Side-chain swaps in a minibinder against a Psychrobacter HicB family antitoxin

The target was a HicB family antitoxin from a type II toxin-antitoxin system of Psychrobacter, or possibly one domain of that protein. Its binding site spanned helices and strands, with many acidic side chains surrounding uncharged polar and hydrophobic ones.

Target sequence: MSNLYPAKFEECFTEVEHSIGPDYHISDGFVVTFRDVPEANTQGDTFIEAAEMAQDALQTAMEFYDEDNKPRPKPSAAIHGDVMIDINSEVQSD

Starting binder, 89 residues: QRPSFLELHYRNFSRSNMPEHRKIGEVMLALLKNRSRLKQAVAALDDKDEFLRVLDEIRKAEGLDITEKVKRFIYLVMKRQRRNFLKEV

Modelled complex:
Amino acid sequence: MSNLYPAKFEECFTEVEHSIGPDYHISDGFVVTFRDVPEANTQGDTFIEAAEMAQDALQTAMEFYDEDNKPRPKPSAAIHGDVMIDINSEVQSD
Amino acid sequence: QRPSFLELHYRNFSRSNMPEHRKIGEVMLALLKNRSRLKQAVAALDDKDEFLRVLDEIRKAEGLDITEKVKRFIYLVMKRQRRNFLKEV
Repeated sequence: MSNLYPAKFEECFTEVEHSIGPDYHISDGFVVTFRDVPEANTQGDTFIEAAEMAQDALQTAMEFYDEDNKPRPKPSAAIHGDVMIDINSEVQSD
Repeated sequence: QRPSFLELHYRNFSRSNMPEHRKIGEVMLALLKNRSRLKQAVAALDDKDEFLRVLDEIRKAEGLDITEKVKRFIYLVMKRQRRNFLKEV
């Protein structure tokens, strides 16, 4: 259970420059932030890519704590809307 | 103009408050800008010692000063993300 970290996903939008109408926006991916591990913040084009990049950043940060003989940050309790990111996922092995 | 998501990912590293994360970001962004060097680094991932030698050649050519610890972490990150880097070459 301590391998799960709460992440906030924020969808980004960009204005379409060739749009005729005002307020025309398309999705421009997701920014991911970890309140417990701010050095692991990242982004991706899709929800899945952003989650993969977030996991990579989180794993990298945890490995630095281990290499430095420092305790890993503890995950805070999830709040409404958090996505839980598991540092032990099998998704990245090919 | 829209950068690839690997570029966005390592731009986030290069803005980190943690100096060693910034160095990872700097090296990875340099590799992503040079397909020949990226290809060389990806091809070396099967042999850690070969990869570290190749990385040392690349960092010298790019004028980047990184520690042996950061080199090992670049190997770790590239190996973990090999599938994503293969799409870039």

All structures and effects on binding were computational predictions, not measurements. Initially, binder helix 1 lay against target T42, Q43 and A57, helix 2 met target E39 and F64, and helix 5 followed the acidic stretch from target E52 to D68. Each variant was made from the best design so far, called the parent. Residues belong to the binder unless marked as the target's.

Next to the starting design, the variant with N12->T and H21->F was predicted to bind better. In helix 2, F21 kept the histidine's contacts with target E39, A61 and F64 and added target Y65, plausibly because a nonpolar ring suited this aromatic patch. In helix 1, T12 left target T42 and Q43 for P38. The binder also shifted, pairing the backbone of Q1 with that of target F13. Neither swap could be credited alone, and both were carried forward.

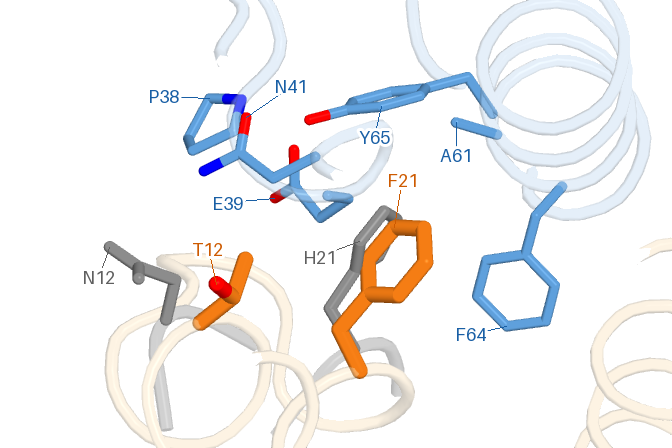
H21->F and N12->T near target P38, E39, F64 and Y65, with the old binder overlaid on the new pose, old side chains gray, new ones orange and target residues blue. Dashes in these pictures mark polar contacts in a single prediction; a bond that most other predictions lack is treated as absent in the text.

With H9->L and L76->R, the binder was modelled to hold the target more tightly. In helix 5, L76 had rested against target T60, whereas the longer, positive arginine formed salt bridges with target E63 and E67, although R72 lost its own bridge to the latter. Position 9 only grazed target N41 before and after. Charge pairing was thus the likelier explanation, though it was not isolated. Both swaps entered the parent.

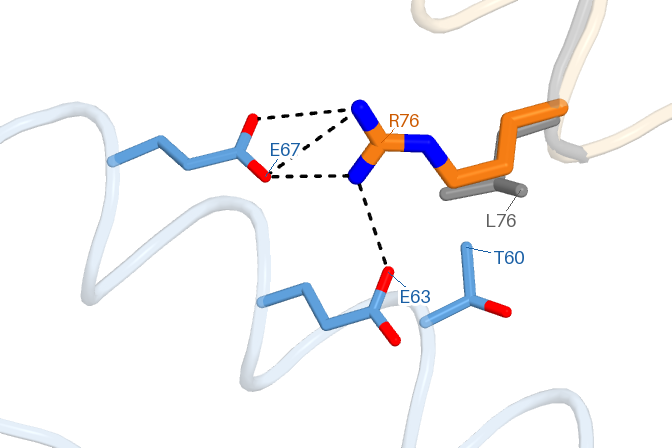
L76->R beside target T60, E63 and E67.

The binder bearing F13->L and M18->F was expected to stick far less well than the parent. L13 still touched target E39, but loop residue 18 lost target F64 and D68 while retaining Y65 and K70. The binder moved, and Q1 lost its backbone pairing. A rigid ring may have fitted less readily than flexible methionine, or losing the ring at position 13 may have unsettled the pose. Neither swap was kept.

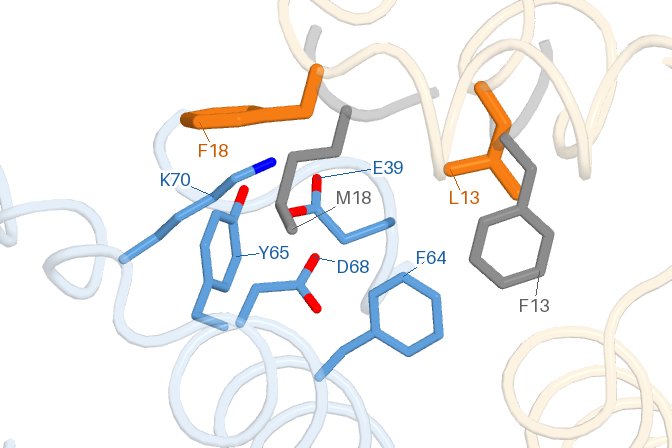
M18->F and F13->L with target E39, F64, Y65, D68 and K70.

For the variant with T12->Q and R82->K, predicted binding was essentially unchanged. T12 had lain against target P38, E39 and N41, and the longer glutamine hydrogen-bonded to the backbone of the latter two, without evident benefit. Position 82 made no lasting contact with either side chain. The parent was retained.

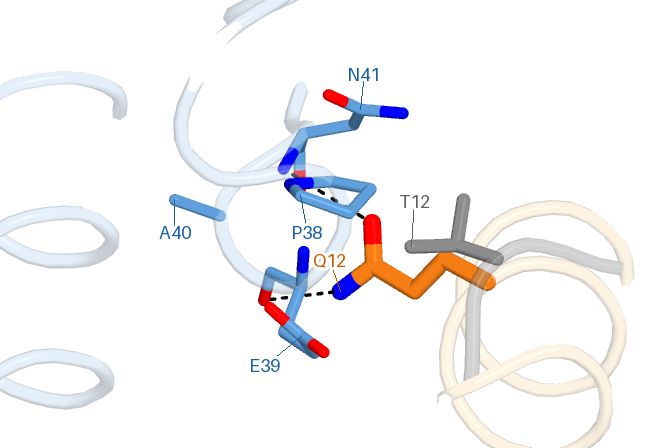
T12->Q beside target P38, E39, A40 and N41.

Introduced together, F5->Y and E20->Q were a neutral change for computed binding. Tyrosine lay on target T42 and Q43 as phenylalanine had. Q20 stayed against target F64 and removed a negative charge near target D68, so that repulsion had probably cost little. The swaps were not adopted.

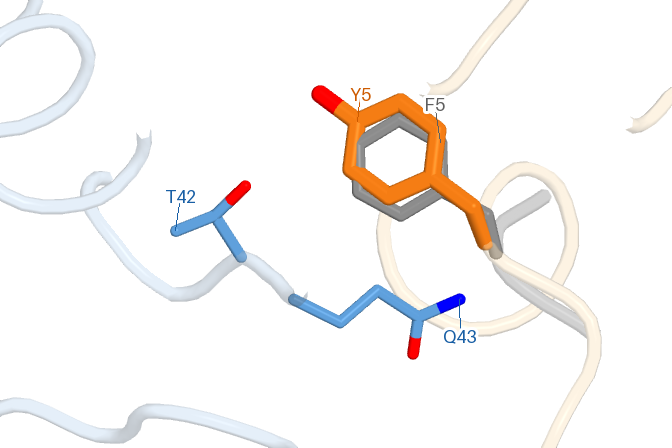
F5->Y against target T42 and Q43.

On its own, F73->R gave an improved predicted affinity. The phenylalanine in helix 5 had contacted target T60 and F64. Arginine preserved the contact with target F64 and added salt bridges to target E67 and D68, its hydrocarbon stem and charged tip apparently suiting an aromatic residue bordered by acids. R76 and V77 also settled against target F64, while F21 lost target Y65. This variant became the parent.

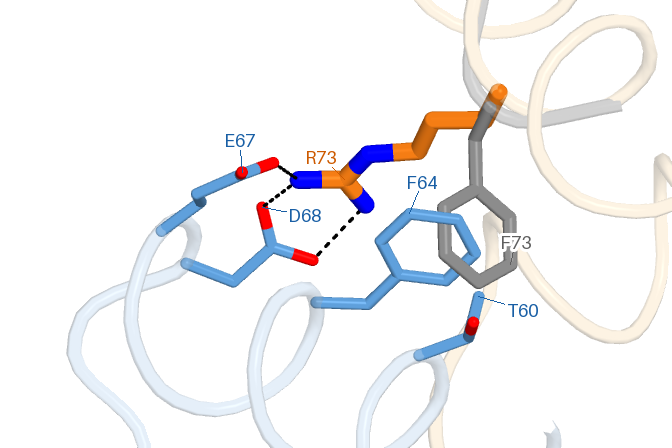
F73->R among target T60, F64, E67 and D68.

Compared with this parent, the variant with F13->H and K87->E was predicted to bind about equally well. H13 maintained the contact with target E39. At position 87, salt bridges to target D45 and E49 gave way to like charges in proximity. Tolerance of this reversal suggested that those bridges, near the binder's end, contributed little. The parent stood.

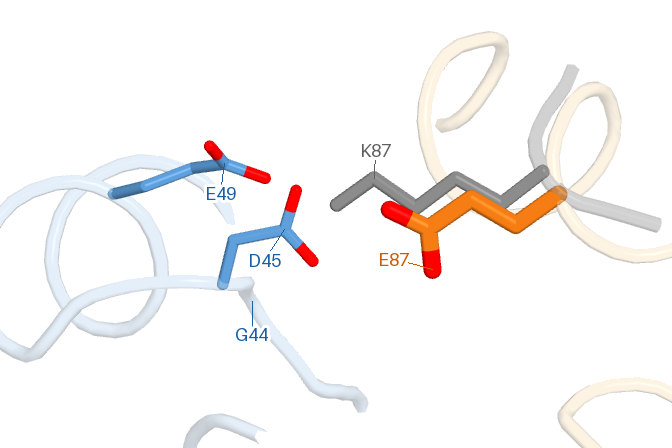
K87->E near target G44, D45 and E49.

With R2->T and L9->Y, the binder was modelled to hold the target far more loosely. R2 had lain against target C12, D28, V31 and Q43, hydrogen-bonded to target D28 and G44, and formed a salt bridge with target D45. The short, uncharged threonine had no stable contact, while Y9, like leucine, merely brushed target N41. Loss of the arginine anchor was the probable cause, although tyrosine could not be excluded. Both swaps were dropped.

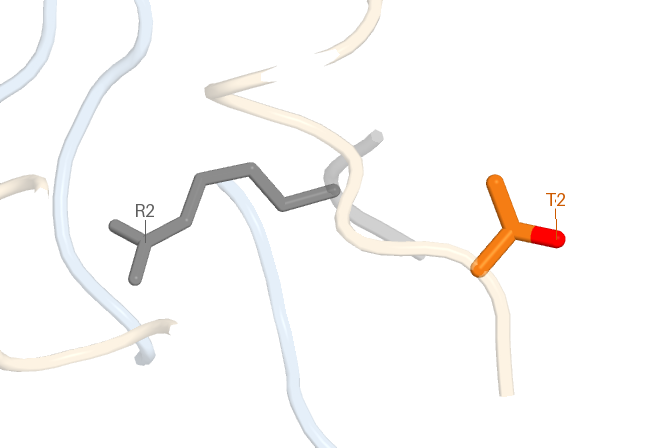
R2->T with the old binder overlaid on the new pose and no target residue near enough to be drawn.

The binder bearing P3->N was expected to stick about as well as the parent. Proline had touched target V31, whereas asparagine only skimmed target Q43. That small hydrophobic contact therefore seemed dispensable, but the swap offered no gain and was not kept.

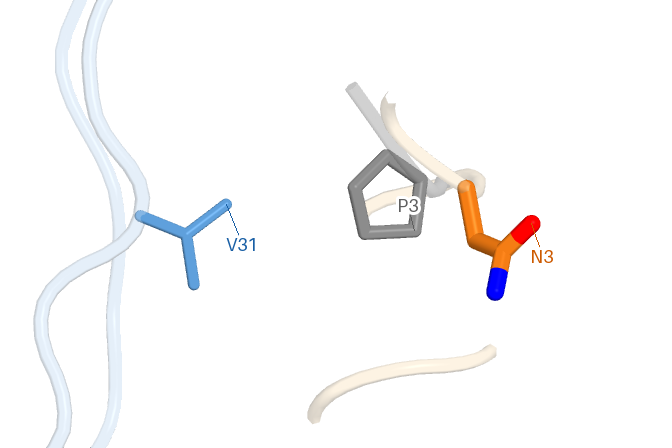
P3->N near target V31.

For the variant with F5->L and L8->V, predicted binding remained about the same. L5 covered target T42 and Q43 as the ring had, suggesting that aromaticity was unnecessary there. The shorter V8 withdrew from target T42 and scarcely reached target N41, at no apparent net cost. The parent was unchanged.

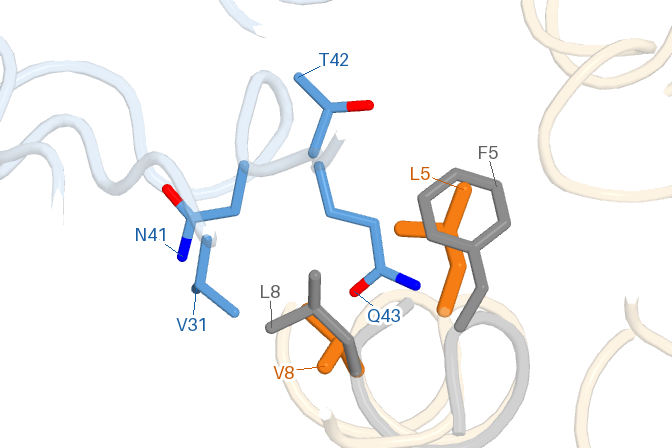
F5->L and L8->V with target V31, N41, T42 and Q43.

Introduced into the parent, P3->I and F13->L were a setback for computed binding. I3 lost the proline's contact with target V31, and L13 remained on target E39. Nearby, Q1 and R2 lost backbone hydrogen bonds to target F13 and D28, respectively. Both variants containing L13 had now fared poorly, whereas histidine was tolerated, hinting that a flat ring mattered at position 13. Its own contacts did not explain why, and the accompanying swaps may have contributed. The variant was set aside.

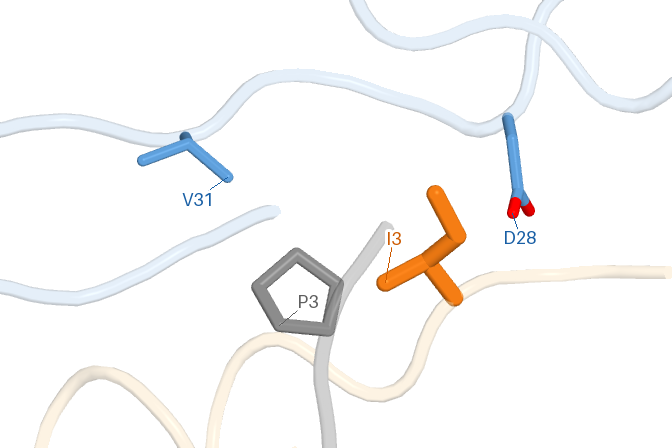
P3->I near target D28 and V31.

Together, L8->M and F21->M gave a reduced predicted affinity. M8 lost the leucine's contacts with target N41 and T42, and M21 kept target E39 and F64 but no longer reached A61. The binder changed position, again losing backbone bonds at its N-terminus. Since valine had been tolerated at position 8 despite little contact, removal of the ring at position 21 was the more plausible cause. Neither swap was retained.

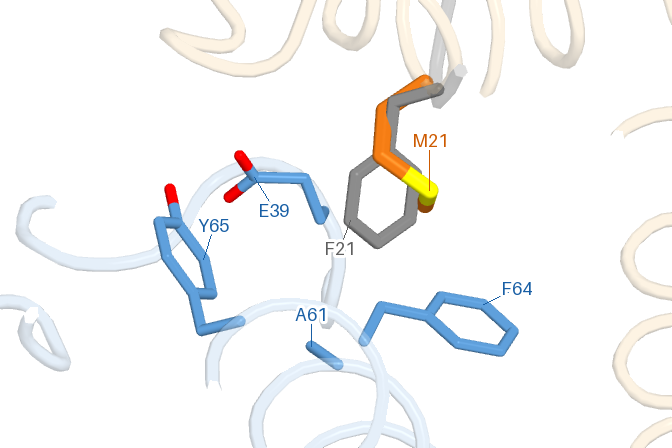
F21->M beside target E39, A61, F64 and Y65.

Next to the parent, the variant with N17->D and R80->F was predicted to bind worse. R80 had hydrogen-bonded to target T60 and paired with target E63. Phenylalanine instead lay against target D56, A57 and T60, which probably did not repay the lost polar bonds. D17 gave up only a glancing contact with target E39, but added negative charge against an acidic partner. The parent was kept.

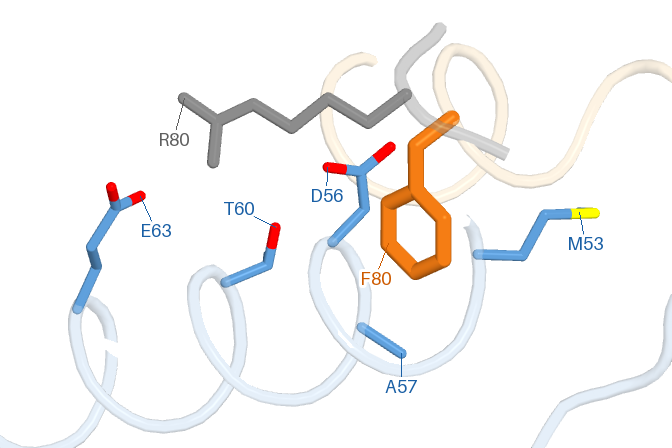
R80->F with target D56, A57, T60 and E63.

With R2->K, the binder was modelled to hold the target much as the parent did. Lysine preserved the packing, the hydrogen bonds to target D28 and the salt bridge to target D45, losing only the bond to the backbone of target G44. Set against the threonine variant, this suggested that length and positive charge were the useful features. Arginine stayed in the parent.

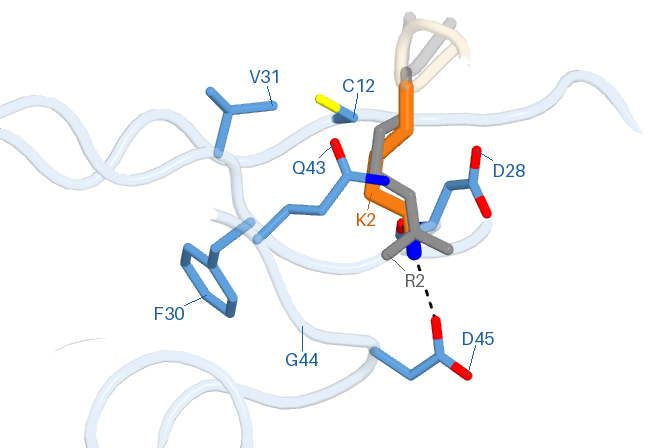
R2->K among target C12, D28, V31, Q43, G44 and D45.

The binder bearing M18->K and F21->W was expected to stick about as well as the parent. Tryptophan retained target E39, A61 and F64, consistent with a preference for a large, hydrophobic ring. K18 gave up target F64 and D68 but stayed on target Y65 and hydrogen-bonded to it, so methionine itself appeared unnecessary. Neither swap was carried forward.

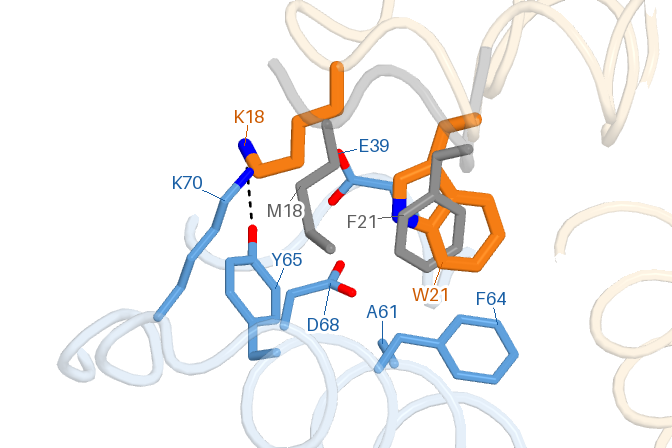
F21->W and M18->K with target E39, A61, F64, Y65 and D68.

For the variant with F5->L and N84->E, predicted binding deteriorated sharply. N84 had hydrogen-bonded to target T42 and the backbone of target Q43. Glutamate, lacking the amide's hydrogen-bond donor, lost these bonds and brought negative charge near target D45 and E49. L5 kept target Q43 but lost T42. Because leucine had been tolerated there earlier, N84->E was probably responsible. The variant was discarded.

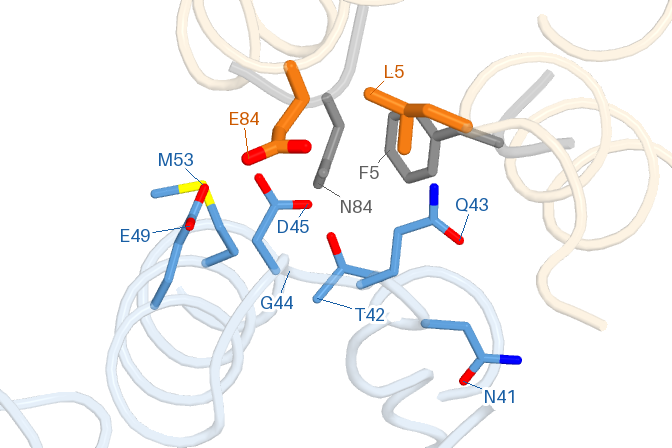
N84->E and F5->L near target T42, Q43, D45 and E49.

The best design overall carried H9->L, N12->T, H21->F, F73->R and L76->R. It was predicted to bind far better than the starting binder, and its interface was modelled with confidence.

Final sequence: QRPSFLELLYRTFSRSNMPEFRKIGEVMLALLKNRSRLKQAVAALDDKDEFLRVLDEIRKAEGLDITEKVKRRIYRVMKRQRRNFLKEV

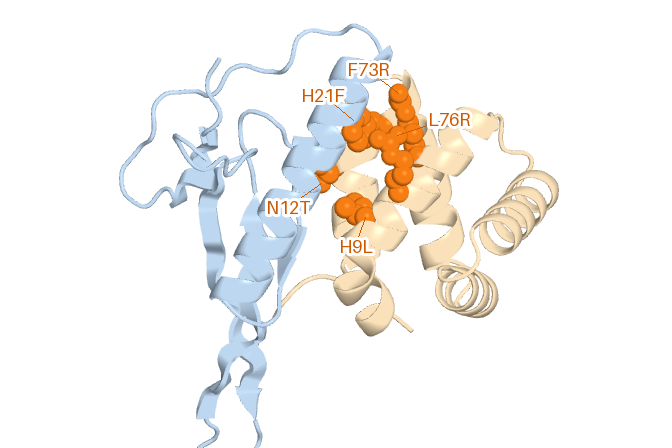
The final complex, with the target pale blue, the binder pale orange and side chains that differed from the start as orange spheres.

Overall, the predictions favored long, positive side chains along helix 5, with R73, R76 and R80 facing target E63, E67 and D68; only the benefit of R73 was shown in isolation. They also favored phenylalanine or tryptophan at position 21 against target A61 and F64, arginine or lysine at position 2 reaching target D28 and D45, and a neutral amide at position 84 bonding to target T42 and Q43. Positions 5, 12, 20 and 87 appeared more permissive, and position 18 accepted flexible methionine or lysine. The changes to avoid, as inferred from paired swaps, were a short, uncharged residue at position 2, leucine at 13, phenylalanine at 18 or 80, loss of the ring at 21, and an acid at 84.